Side-chain swaps in a nanobody against a Burkholderiaceae protein

The target was a carboxypeptidase regulatory-like domain-containing protein from Burkholderiaceae: MRLKTVRYSTATALVATLVLTVSGHAFAQSPGLPPVETQGDISFVSGGIGHDEAEALRHDESQWPLSMGFFGPTADYLADVHVRIADSKGNEVMHADSRGPYMLVKLPPGSYTVYARYRTDEQHRAVNVAGNGHERVSFRFNVQ

The starting binder was a 112-residue nanobody: EVQLVESGGGLVQAGGSLRLSCVASGITISTDPMAWYRQPPGNERDWVATILGDFTYYADSVKGRFTVSRDNAKNTLYLQMNSLEPEDTATYYCWDIWRQIWGQGTLVTVSS

A model of the two together, with the target as the first chain:
């Protein structure tokens, strides 16, 4: 019996994950930007494997409170970096795997710690997100 | 119009020193991770050095001889090269890692 369940699931999943719009002060997203994802109140996007995707991420970067870059020992570009962000109380507010050398995150103003792990190399950085500011953090991982 | 322009290359005898400059225009590089690469004649580009915030990193072949630095007031990246060897002969390029922009290159020739 192919009934309502299949259609119901498909429609719900697509609406939740593709587009974030900000009412009142809407920002246009560049063509070629990867899909924006959400976890609770946190929105993020990651990518930059292809030229057009990387250009879109760099073009939109200043519209995001936090941007991160992930690089290897010879300034090569990495993906599959395991990112975790904790608030000032130590509560985890986001975790995601990077999909390329860039990750952009929209999160409320405040103090955070970003944990980033590539294979066996884990690092952290303290970041301060201002209400109308932009913070950039670069990570270099010394692993194969 | 965004450009990275290297200068300071030339002919130098083994044991000598050179300082390369990479001047950025159309962008500000003060917060960008930056690197130096070199391409020996007939070979691929090889990584030389990276500057990322307050951290610097070097290829084993240049550790202790080369120093990467920047002057944010001049929007300029530097590579100080000491104790030069003939194997250091290459075209040297600066690379803005974040923006994915290459400079045009400057030739260094080290003669014995």
């Amino acid at each position: 019996m192919r009934l309502k369940t299949v259609r119901y699931s498909t429609a719900t999943a697509l609406v939740a994950t593709l587009v974030l719009t900000v009412s009142g002060h809407a920002f246009a997203q560049s063509p070629g930007l990867p899909p924006v994802e959400t976890q609770g109140d946190i929105s993020f996007v990651s990518g930059g494997i292809g030229h057009d995707e990387a250009e879109a991420l760099r073009h939109d970067e200043s519209q995001w409170p936090l941007s991160m870059g992930f690089f290897g020992p010879t300034a090569d570009y990495l993906a599959d970096v395991h990112v975790r962000i904790a608030d000032s109380k130590g509560n985890e507010v986001m975790h995601a795997d990077s999909r390329g050398p860039y990750m952009l995150v929209k999160l409320p103003p405040g103090s955070y710690t970003v944990y980033a792990r590539y294979r066996t190399d884990e690092q952290h950085r303290a970041v301060n997100v201002a209400g109308n500011g932009h913070e950039r953090v670069s990570f270099r991982f010394n692993v194969q | 119009e965004v450009q990275l322009v290297e200068s300071g290359g030339g002919l130098v005898q083994a044991g000598g020193s050179l300082r390369l400059s990479c001047v950025a225009s159309g962008i500000t590089i003060s917060t960008d991770p930056m690197a130096w690469y070199r391409q020996p004649p007939g070979n691929e580009r090889d990584w030389v050095a990276t500057i990322l915030g307050d951290f610097t990193y070097y290829a084993d072949s240049v550790k202790g001889r080369f120093t990467v630095s920047r002057d944010n007031a001049k929007n300029t990246l530097y590579l100080q090269m000491n104790s030069l060897e003939p194997e250091d002969t290459a075209t040297y390029y600066c690379w803005d890692i974040w923006r994915q922009i290459w400079g045009q290159g400057t030739l260094v020739t080290v003669s014995s």

The site comprised target strands (S67 to F71, Y102, R136 to R140), a loop (P73 to Y77) and a helix carrying E61. The nanobody's CDR3 lay against the strands, loop and helix, its CDR1 and CDR2 met the strands, and its framework touched T74. Residues are numbered sequentially along each chain, without an antibody numbering scheme.

All structures and binding outcomes here were computed, and none was measured. Each round applied swaps to the nanobody in the template, the best design so far.

Round 1. In T28D+T31D+Y57W, T28 had no steady contact, T31 grazed target R136, and Y57 rested on target R140. The variant was predicted to bind far worse and had no reliable pose. Two new acids near the binder's D32 may have disturbed CDR1, but no swap was isolated.

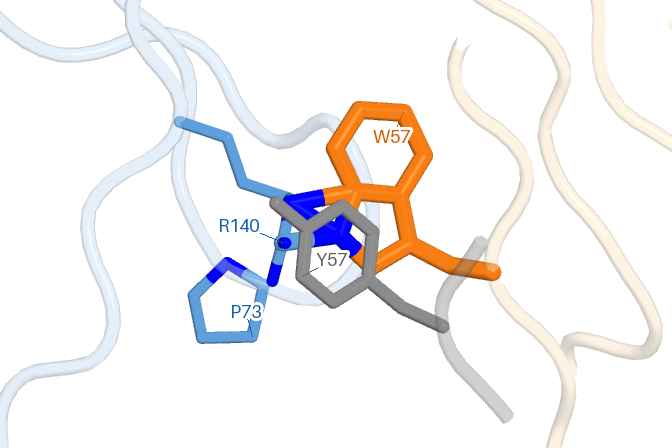
Y57W is shown near target P73 and R140, with the old side chain gray, the new one orange and target residues blue. Each close-up shows one of several predicted models, with close polar atoms joined by dashes; the description keeps to bonds found in a majority of the models.

Round 2. T31D+W98M+Q100N reached into CDR3. While T31 only brushed the target, W98 lay against its E61, S67 to G69, F71, Y102 and R136, hydrogen bonding to E61 and, by its backbone, Y102. Q100 touched Y77 and hydrogen bonded to Y102. Predicted affinity was much lower, with no dependable pose. Losing the broad indole ring was a plausible cause, though the other swaps may have contributed.

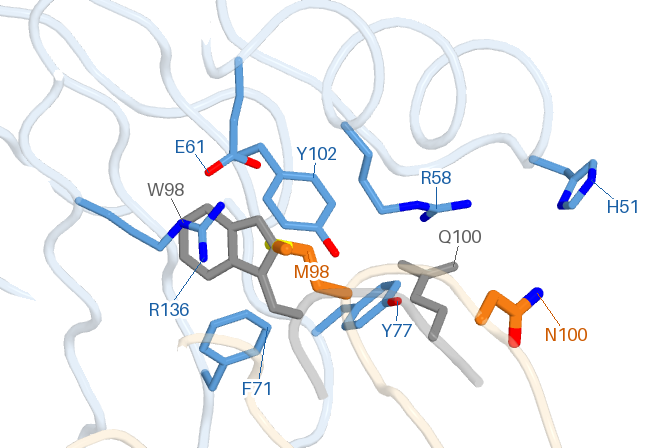
W98M+Q100N is shown with target E61, F71, Y77, Y102 and R136.

Round 3. L52I+Y57W+Q100G altered L52, which touched target S138 and R140, along with Y57 on R140 and Q100 on Y77 and Y102. This design was far superior by the score and became the template. I52 kept only S138, W57 lay on R140, and G100 scarcely reached R58 and Y77, while binder W98 gained a backbone hydrogen bond to target R58. Glycine may have let CDR3 settle, and tryptophan offers arginine a wider aromatic face, but the credit could not be divided. Y57W was evidently not enough to explain round 1.

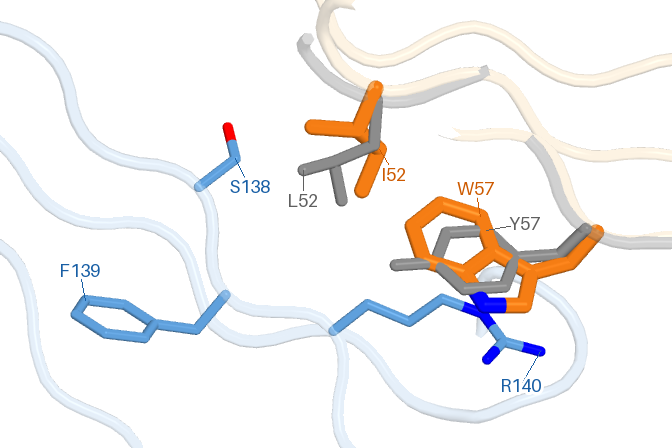
L52I+Y57W is shown beside target S138, F139 and R140.

Round 4. W57F+R99S+G100D replaced the ring on target R140, an arginine near the like-charged target R136, and the glycine skimming R58 and Y77. The combination was predicted to be very harmful, and no trustworthy pose emerged. Any relief of repulsion may have been outweighed by a smaller ring or a stiffer CDR3.

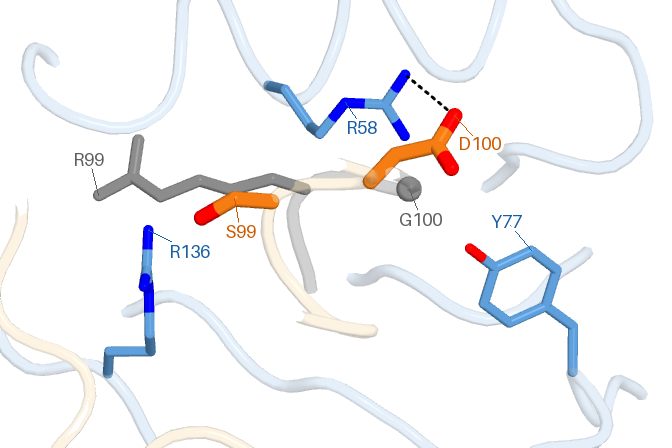
G100D+R99S is shown with target R58, Y77 and R136.

Round 5. With I52V+W57Y+G100E, the residues on target S138 and R140 shrank, and the glycine near R58 and Y77 grew. Predicted affinity fell sharply, leaving no credible pose. Tyrosine at 57 had served in the starting design, so suspicion fell more on valine or glutamate. Like round 4, this one put an acid at 100, without testing it alone.

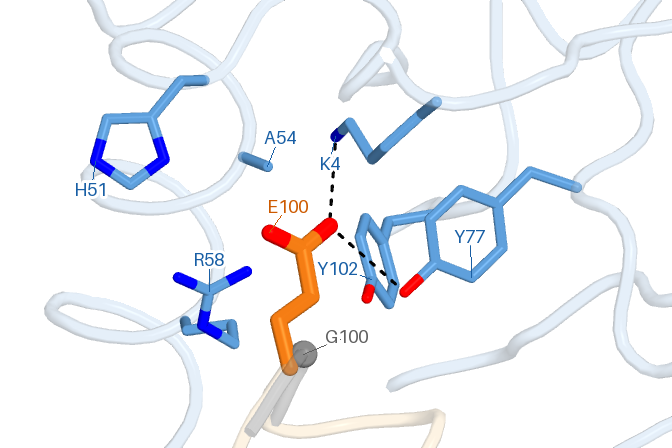
G100E is shown among target K4, R58, Y77 and Y102.

Round 6. W95Q changed a single CDR3 residue that lay against target K4 and Y77. It was far inferior by the score, and its pose was uncertain. A flexible amide probably could not replace the large ring, whether against Y77 or in supporting the binder's own loop.

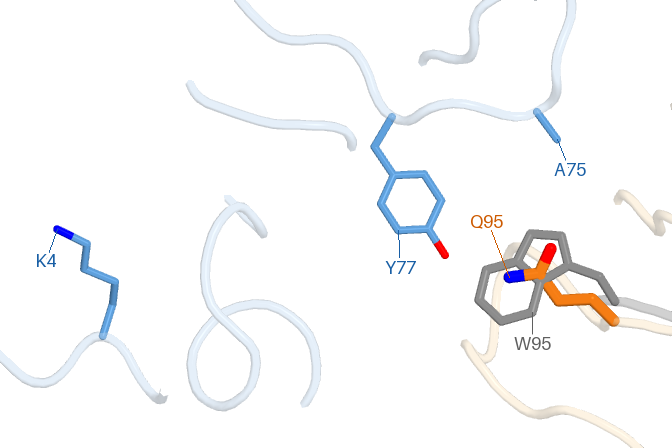
W95Q is shown near target K4, A75 and Y77.

Round 7. W57P exchanged the tryptophan on target R140 for proline. The nanobody was predicted to bind much worse and could not be placed with confidence. Proline has no aromatic face for arginine and may also have distorted the backbone.

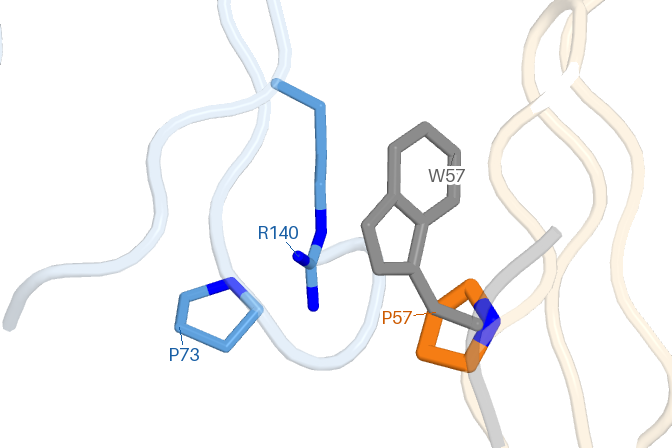
W57P is shown beside target P73 and R140.

Round 8. T50P acted on a CDR2 residue that only just reached target A75. The swap was predicted to be strongly harmful, with no reliable pose. So slight a contact did not explain this; proline, lacking a backbone NH, may have disrupted the binder's strand.

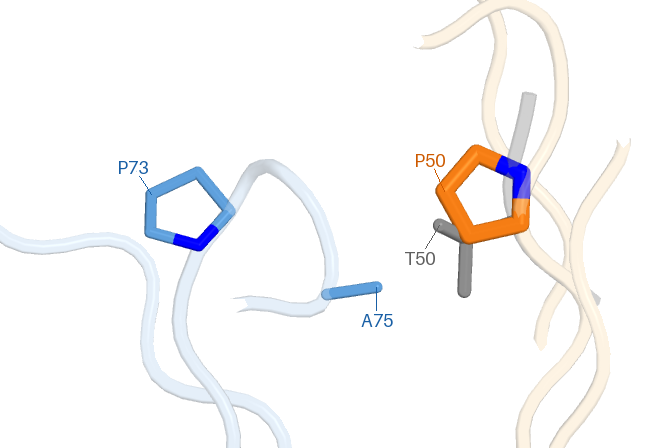
T50P is shown near target P73 and A75.

Round 9. P33N+W98R+R99K replaced P33 on target F71 and S138, W98 in its many contacts from E61 to S138, and R99 near R136. Predicted affinity was far lower, and no convincing pose was found. Arginine at 98 might have paired with target E61, but it would also have brought positive charge toward R136 and lost the ring. Its share of the damage was unknown.

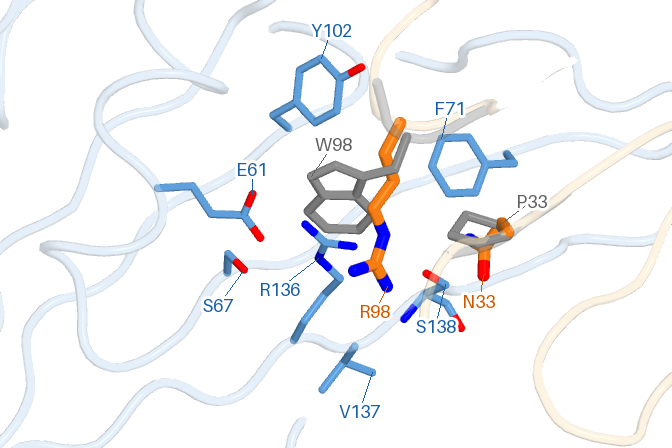
W98R+P33N is overlaid on the template's pose, with target E61, F71, Y102, R136 and S138.

Round 10. P33R alone changed the proline resting on target F71 and S138. This variant was greatly inferior by the score and lacked a dependable pose. The spot probably suited a compact, nonpolar ring better than a long, charged chain.

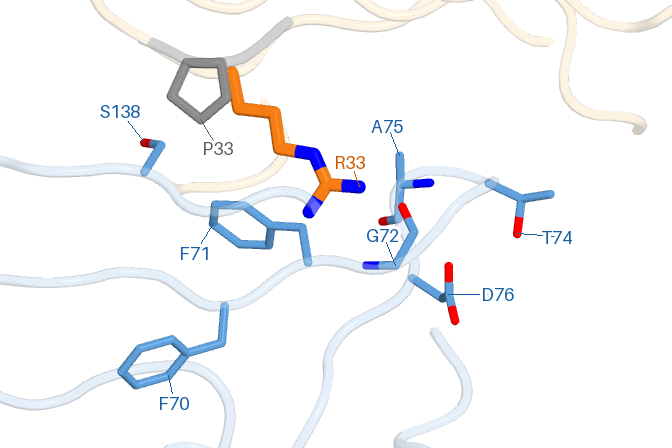
P33R is overlaid on the template's pose, near target F71, A75 and S138.

Round 11. G53D added an acid in CDR2, where glycine had no steady target contact. It was predicted to bind better and became the template. D53 made no steady contact either, so contacts did not explain the gain; an effect on loop shape was one possibility.

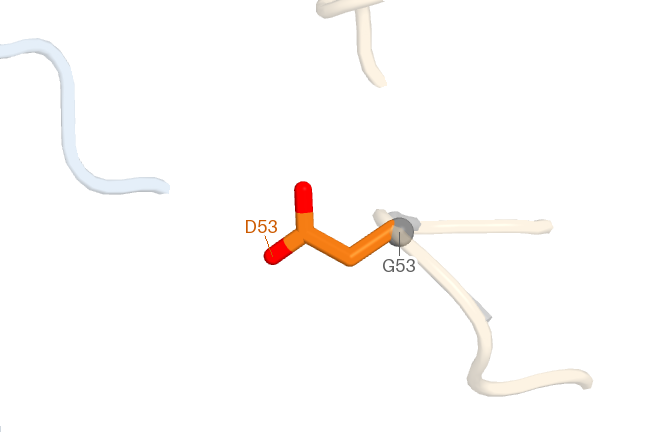
G53D is shown, with no target residue close enough to draw.

Round 12. In T31L+P33S+R99K, T31 grazed target R136, P33 sat on F71 and S138, and R99, still near R136, now had a backbone hydrogen bond to R58. Together the swaps were predicted to be very harmful. L31 made no steady contact, K99 kept the backbone bond, and binder I52 reached target R140. S33 hydrogen bonded to S138 but no longer covered F71. That loss was a likely cause, consistent with round 10, though not isolated here.

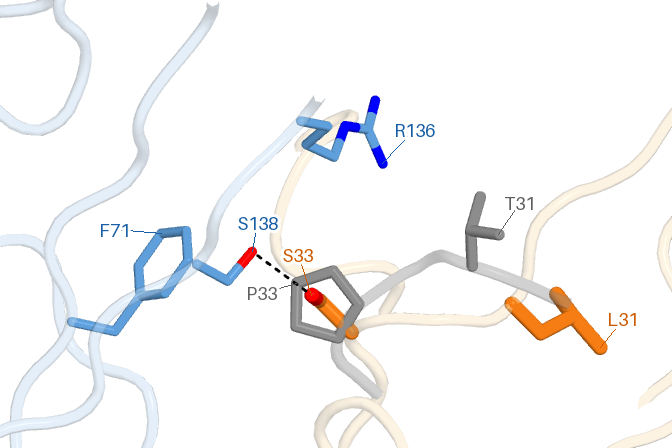
P33S+T31L is shown with target F71, R136 and S138.

Round 13. W98L changed only the tryptophan that spanned target E61, S67 to G69, F71, Y102 and R136 and bonded by its backbone to R58 and Y102. Predicted affinity dropped steeply. The nanobody took a different pose, with L98 against target A54, E55 and R58 and its backbone bonded to H51. Greasiness alone seemed insufficient: leucine lacks the indole's breadth and its hydrogen-bonding NH.

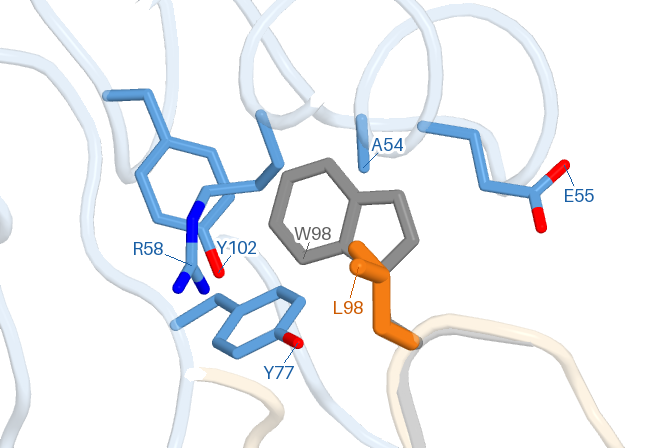
W98L is shown with the two designs overlaid, near target A54, E55, R58, Y77 and Y102.

Round 14. A35S+W95Y+I97T involved A35, lightly touching target A75, and W95, now only brushing A75 and Y77. I97 lay on F71 and A75, with a backbone hydrogen bond to Y77. The result was far inferior by the score. Yet contacts changed little: S35 still grazed A75, Y95 grazed Y77, and T97 kept isoleucine's partners. They gave no clear explanation, although each swap added a hydroxyl that may have been costly to bury.

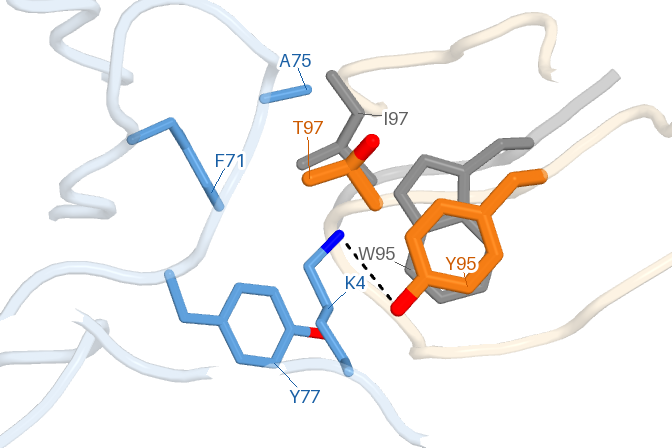
I97T+W95Y is shown with target K4, F71, A75 and Y77.

Round 15. W57N put a small amide in place of the ring on target R140. It was predicted to bind far worse. N57 hydrogen bonded to the backbone of target P73, binder I52 and F55 met R140, and binder D53 formed a salt bridge with target R125, while P33 and I52 both lost S138. The new contacts apparently could not repay the loss of the aromatic face and the S138 packing.

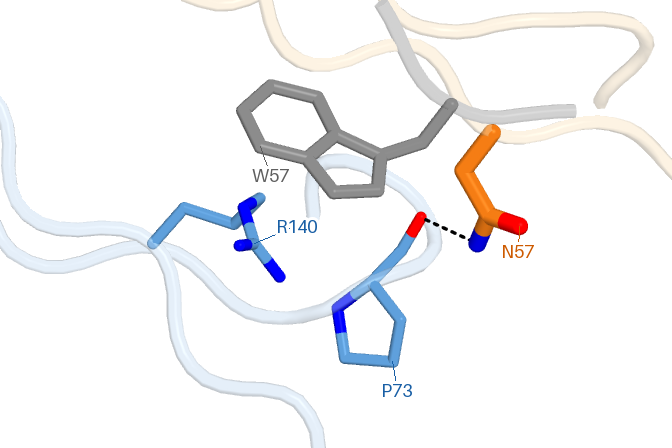
W57N is shown near target P73 and R140.

Round 16. F55K replaced a CDR2 phenylalanine that had no steady target contact. Predicted affinity was higher, and the swap was kept. K55 also stayed clear of the target, so contacts offered no reason; lysine may simply have suited an exposed position.

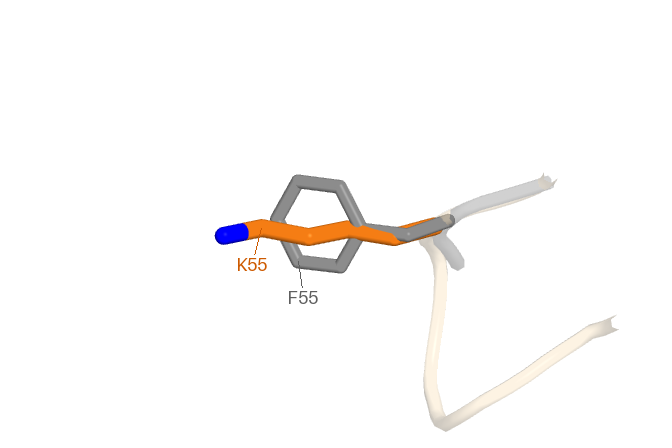
F55K is shown, with no target residue within drawing range.

The best design carried L52I+G53D+F55K+Y57W+Q100G. It had a confidently modelled interface and was predicted to bind far better than the start.

Its sequence was: EVQLVESGGGLVQAGGSLRLSCVASGITISTDPMAWYRQPPGNERDWVATIIDDKTWYADSVKGRFTVSRDNAKNTLYLQMNSLEPEDTATYYCWDIWRGIWGQGTLVTVSS

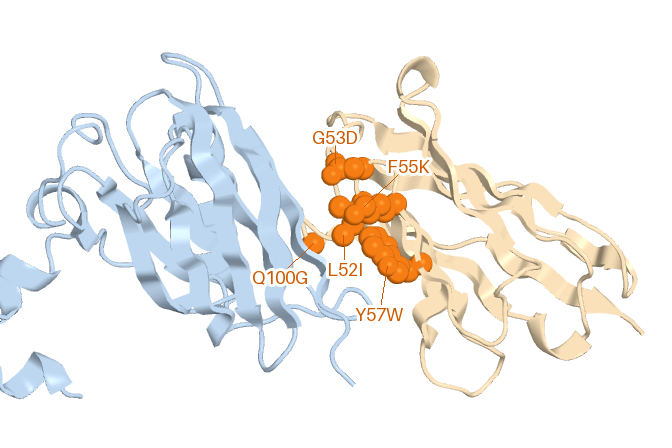
The final complex is shown with the target pale blue, the binder pale orange and the side chains that differ from the start as orange spheres.

For this target, the predictions favor tryptophan at binder position 98, spanning target E61, F71 and Y102, a large aromatic at 57 against R140, and tryptophan at 95 beside Y77. They favor compact, nonpolar cover for target F71 from binder P33 and probably I97. The binder's D32 salt bridge to R136 and its Y37 and W47 contacts with T74 were present in both the first and final designs, but were never tested. Isoleucine at 52 and glycine at 100 were favored only as part of a group, while aspartate at 53 and lysine at 55 each helped without steady target contact. The predictions argue against proline at 50 or 57, arginine at 33, and trading the interface tryptophans for smaller side chains, even where a new hydrogen bond appears.